Nanobody variants against a DinB-like domain-containing protein from Lewinellaceae

The starting design is a 124-residue nanobody that sits with all three CDR loops against its target, a DinB-like domain-containing protein from Lewinellaceae. Every structure and binding effect described here is inferred by computation, and none is measured.

Target sequence: MTQFDILLATRKNLIKICKDLTDEQLNRIPPGFNNNIIWNLGHVIATMEGLTYGLSGLPSPSGKEFIQRYRKGTKPEVSVGKEEIEEIFSSLITSVRRLREDWDGLDFSNFREYPTSYGITLRDVEDALTFNSVHEAMHLGTVIALNKLV

Starting nanobody: EVQLVESGGGVVQPGGSLRLSCAASGFAFEMTDMYWYRQAAGIERELIASISDGGKTDYVDSVKGRFTISRDNSENTMYLQMNSLRAEDTGLYYCTAGGWLTDRPPRKEDFPYWGQGTLVTVSS

Numbering is sequential along each chain and follows no antibody scheme. The binder's CDR1 lies along target residues 112 to 115. Phe27 rests on target Glu113, Ala28 pairs backbones with the same residue, Glu30 forms a salt bridge with target Arg112, Met31 meets target Leu55 and Tyr114, and Thr32 covers target Pro115.

The binder's Asp33 pairs with target Lys72, and its Asp53 with both Arg71 and Lys72. In CDR3, Leu101 bonds to the backbone of target Ser117 and leans on target Tyr118, while Tyr113 reaches target Glu113 and Pro115.

1. After Gly98Leu, in CDR3, the binder is predicted to bind tighter. Glycine only grazes target Pro115, whereas leucine lies across Pro115, Thr116 and Ser117, probably filling an underused space with nonpolar surface. The binder's Thr32 also gains contact with target Tyr114, and its Arg104 bonds to the backbone of target Ser117. This candidate becomes the running best.

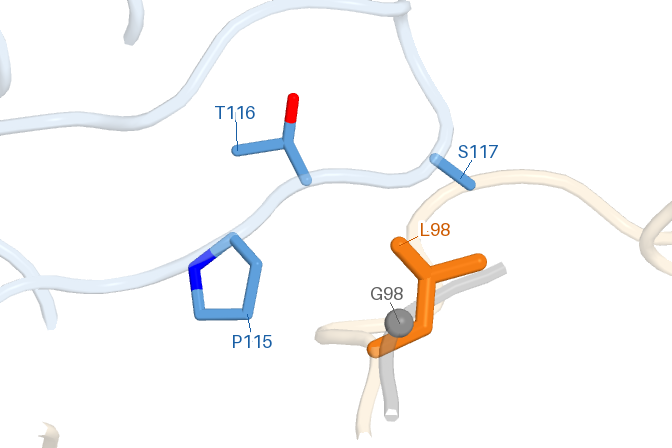
Gly98Leu beside target Pro115, Thr116 and Ser117, with the old side chain gray, the new one orange and target residues blue. Throughout, dashed lines are the polar contacts of just the one model drawn; the text follows the consensus of the predictions, so the two can differ.

2. Introduced at the base of CDR3, Ala97Val gives a lower predicted affinity. Valine presses on target Pro115, which alanine hardly reaches, but the binder's Thr32 and Pro112 lose their hold on that proline and its Arg104 lets go of target Ser117. The branched side chain may crowd its neighbours, outweighing a new hydrogen bond from binder Tyr113 to target Thr121. Alanine stays.

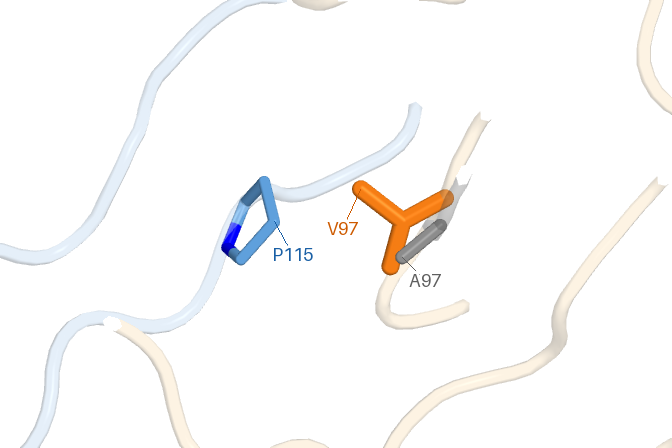
Ala97Val beside target Pro115.

3. Asp53Ser, in CDR2, pushes predicted binding downward. Aspartate forms salt bridges with target Arg71 and Lys72, while neutral serine merely brushes Arg71. The bond from binder Arg104 to target Ser117 also goes. This basic target loop appears to favor a negative partner, and Asp53 is kept.

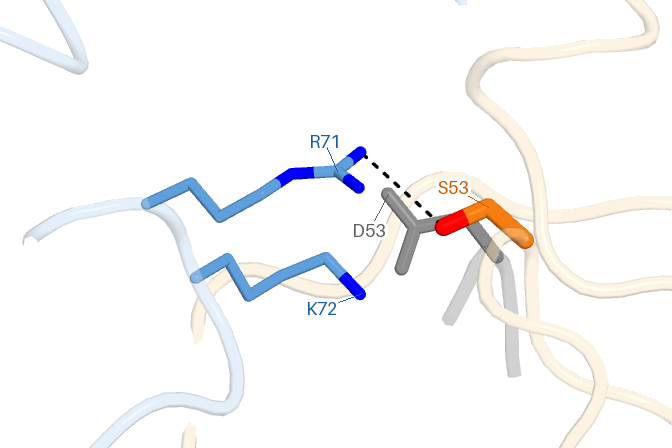
Asp53Ser with target Arg71 and Lys72.

4. Gly54Ser against the running best: about equivalent in computed binding. Either residue at this CDR2 position only skims target Arg71, so the added hydroxyl seems to find nothing useful to do. The mutation is not carried forward.

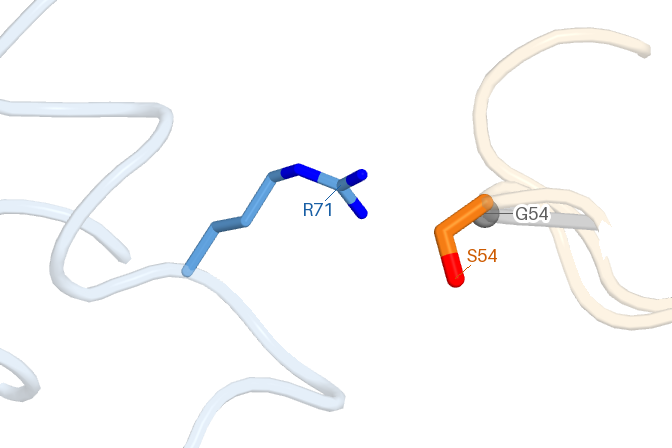
Gly54Ser near target Arg71.

5. Carrying Asp58Thr, the binder forms a modelled interaction that roughly matches that of the running best. Neither side chain at this CDR2 position keeps a lasting contact with the target, which probably explains why this charge is easier to spare than that of Asp53. Asp58 remains.

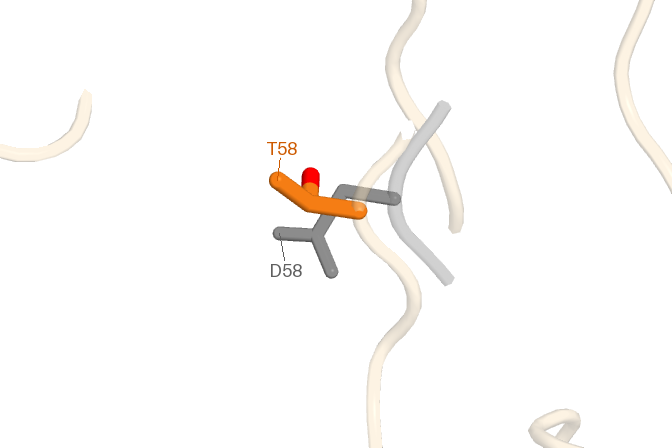
Asp58Thr, with no target residue close enough to draw.

6. After Tyr113Val, in CDR3, the binder is expected to bind more loosely. Tyrosine hydrogen-bonds to target Glu113 and rests against target Pro115, and valine sustains neither contact. Aromatic rings sit well against proline, and the short valine has neither a ring nor a hydroxyl to offer. Tyrosine stays.

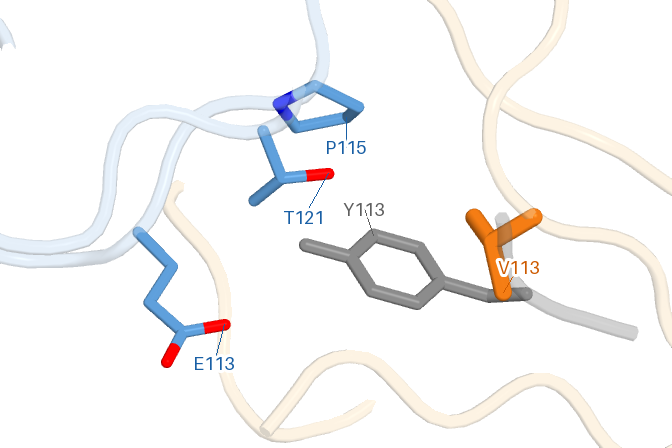
Tyr113Val with target Glu113, Pro115 and Thr121.

7. Introduced together, Gly26Ser, Glu30Asp and Leu101Ile give an improved predicted affinity. In CDR1, position 26 still only grazes target Glu113, and the shorter Asp30 preserves the salt bridge with target Arg112. In CDR3, Ile101 keeps the backbone hydrogen bond to target Ser117 but lacks the packing on target Thr116 and Phe131 that leucine has in the running best. Binder Thr102 gains a bond to target Ser117 as binder Arg104 loses one. This candidate alone cannot apportion the credit, and all three mutations enter the running best.

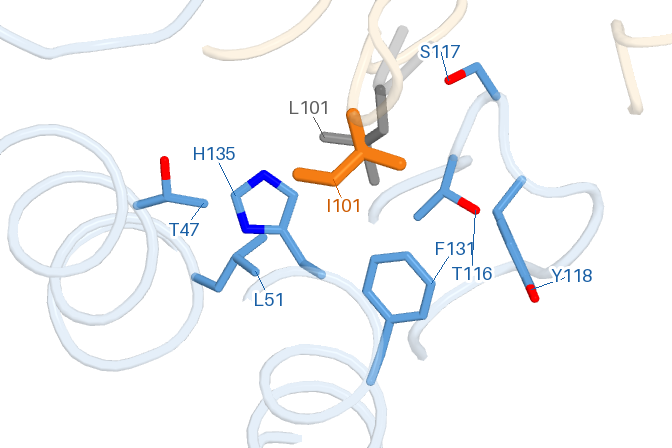
Leu101Ile among target residues including Thr116, Ser117, Tyr118, Phe131 and His135.

8. Gly99Asp, in CDR3, pushes predicted binding sharply downward. Glycine makes backbone-to-backbone hydrogen bonds with target Pro115 and Ser117. With aspartate, the binder cannot be placed reliably, so there are no new contacts to interpret. Such a close approach of two backbones plausibly leaves no room for a charged side chain. Gly99 is retained.

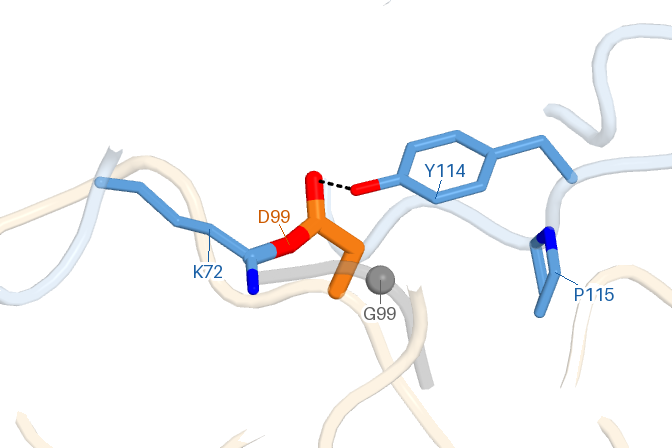
Gly99Asp with target Lys72, Tyr114 and Pro115.

9. Leu98Gly against the running best: much weaker in the prediction. Firm packing on target Pro115, Thr116 and Ser117 fades to glancing contact, and the binder's Thr32, Thr102 and Pro112 each lose an interaction. Its Val2 and Phe27 settle on target Pro115 and its Asp110 on target Ser117, evidently without making up the difference. This agrees with the first candidate, and leucine stays.

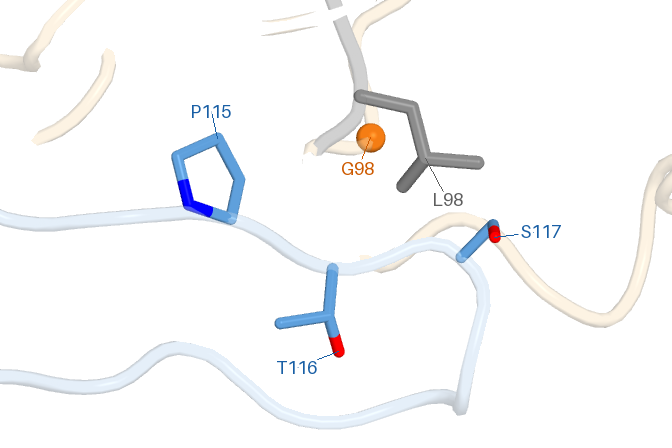
Leu98Gly beside target Pro115, Thr116 and Ser117.

10. Carrying Ile101Leu, the binder forms a weaker modelled interaction than the running best does. Both isomers make the backbone hydrogen bond to target Ser117, so the contacts do not explain the gap. Because this reverses just one mutation of the seventh candidate, it supports a contribution from isoleucine while leaving the value of Ser26 and Asp30 open. Ile101 is kept.

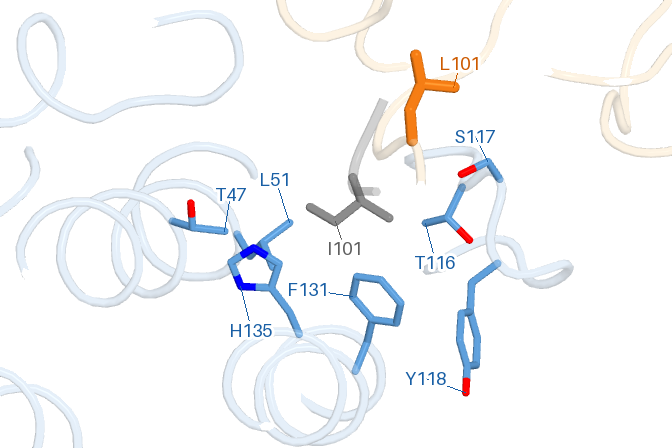
Ile101Leu among target residues including Thr116, Ser117, Tyr118, Phe131 and His135.

11. After Leu98Ser, the binder is predicted to bind far more loosely. Serine trades leucine's broad packing for a hydrogen bond to the backbone of target Ser117. The binder's Thr102, Pro112 and Tyr113 each lose a contact, although its Phe27 and Asp110 gain packing. With both glycine and serine faring badly, nonpolar bulk seems to be what matters here, and Leu98 remains.

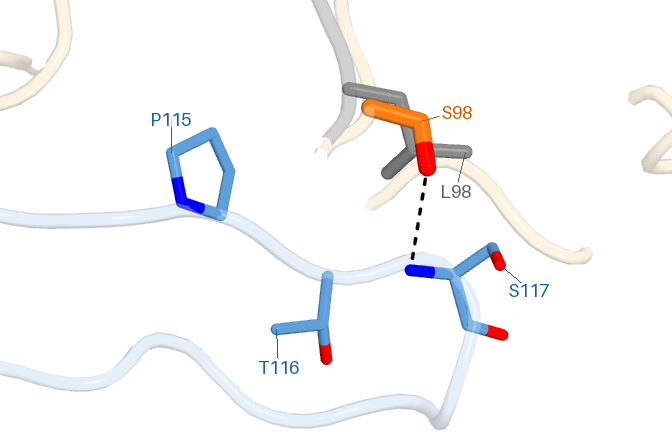
Leu98Ser beside target Pro115, Thr116 and Ser117.

12. Introduced into CDR3, Pro112Asn compromises the computed affinity. The binder's proline sits against target Pro115, whereas asparagine only brushes target Gly119. Next door, binder Tyr113 switches its hydrogen bond from target Glu113 to Thr121. The rigid ring may both supply packing and orient that tyrosine, and it is retained.

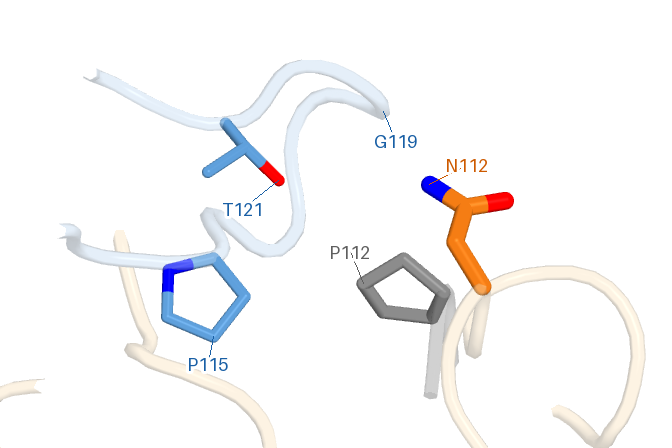
Pro112Asn with target Pro115, Gly119 and Thr121.

13. Trp100Ser, in CDR3, pushes predicted binding upward. Both residues make only marginal contact with target Lys72, Tyr114 and Ser117, and the changes lie around them. Binder Gly99 adds a hydrogen bond to target Ser117, binder Ile101 meets target Tyr114, and binder Asp103 takes over the salt bridge to target Lys72 from Asp33 and Asp53. Removing a bulky, little-used ring may let the loop settle closer. This candidate becomes the running best.

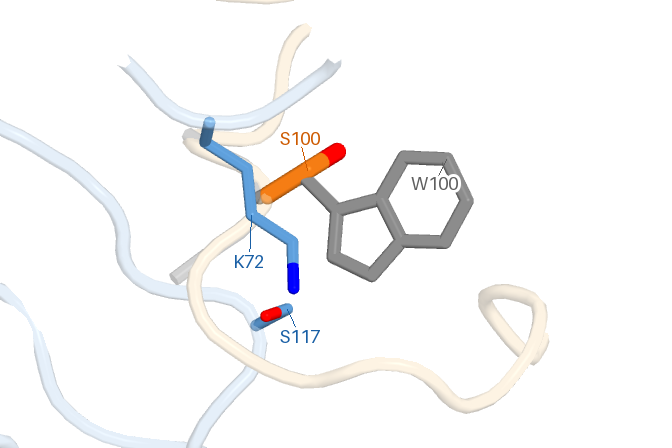
Trp100Ser near target Lys72 and Ser117.

14. Ala28Asp against the running best: far weaker in computed binding. This CDR1 alanine nestles against target Arg112 and pairs backbones with target Glu113, while the aspartate variant yields no dependable arrangement of the complex. Despite the nearby arginine, the spot may be too confined for a carboxylate. Alanine stays.

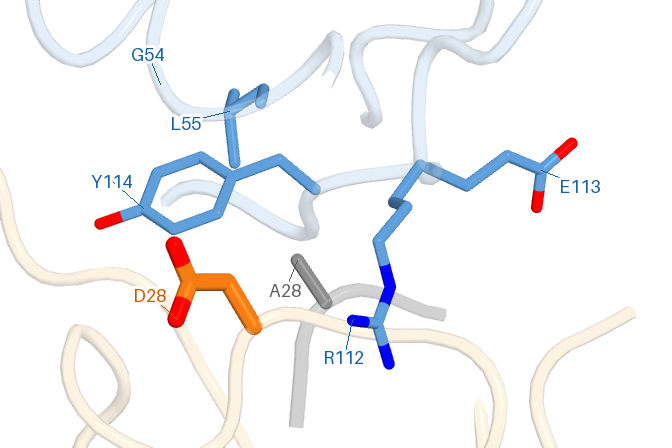
Ala28Asp with target Gly54, Leu55, Arg112, Glu113 and Tyr114.

15. Carrying Ala28Arg, the binder forms a much weaker predicted interaction than the running best does. Arginine lies against target Leu55 and Arg112 but forfeits the backbone bond with target Glu113. The binder's Phe27 and Thr32 lose packing and its Asp30 loses the salt bridge, despite new contacts from its Val2, Met31 and Asp33. Since either charge is costly, the likelier requirement is a small, neutral residue that lets the backbones meet. Ala28 is kept.

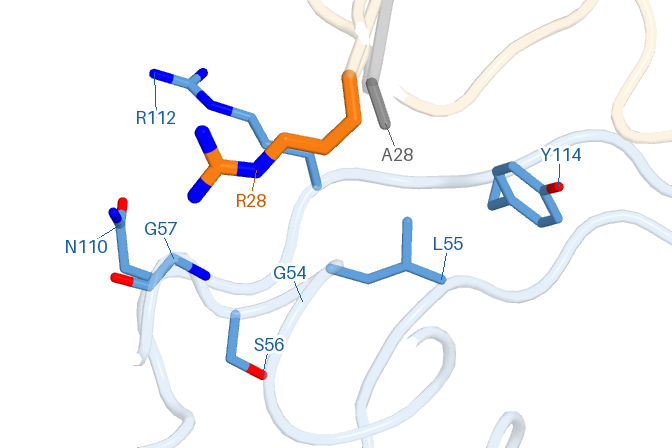
Ala28Arg among target residues including Gly54, Leu55, Arg112 and Tyr114.

The best design overall is the thirteenth candidate, which carries Gly26Ser, Glu30Asp, Gly98Leu, Trp100Ser and Leu101Ile. It is predicted to bind far better than the start, and its interface is modelled with confidence.

Final nanobody: EVQLVESGGGVVQPGGSLRLSCAASSFAFDMTDMYWYRQAAGIERELIASISDGGKTDYVDSVKGRFTISRDNSENTMYLQMNSLRAEDTGLYYCTALGSITDRPPRKEDFPYWGQGTLVTVSS

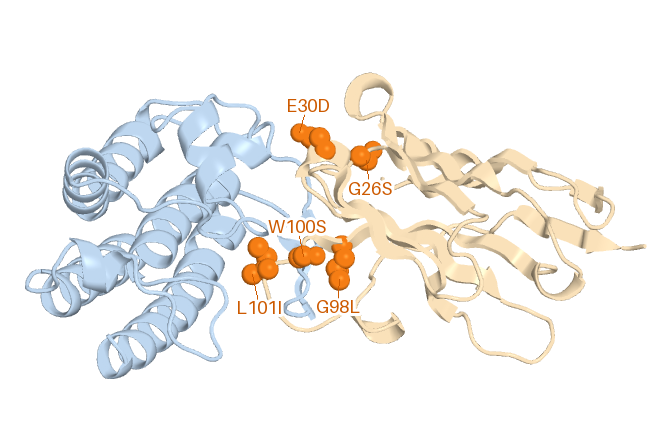
The whole final complex, with the target pale blue, the binder pale orange and the side chains that differ from the start as orange spheres.

The predictions favor a binder that follows the target closely from Arg112 to Tyr118, pairing with its backbone and surrounding its Pro115. On the binder, that means small residues where the backbones meet (Ala28 and Gly99), a bulky nonpolar leucine at 98, and the rings of Pro112 and Tyr113 against the target's proline. Isoleucine is preferred to leucine at 101, where it ends up against target Tyr114, Thr116, Phe131 and His135, and serine is preferred to tryptophan at 100.

Acidic binder residues at 30, 53 and 103 meet target Arg112, Arg71 and Lys72 respectively, though only the charge at 53 is tested by removal. Binder positions 54 and 58 appear indifferent to the mutations tried. The predictions argue against charged side chains at 28 or 99, extra bulk at 97, small residues at 98, and giving up the acid at 53 or the rings at 112 and 113.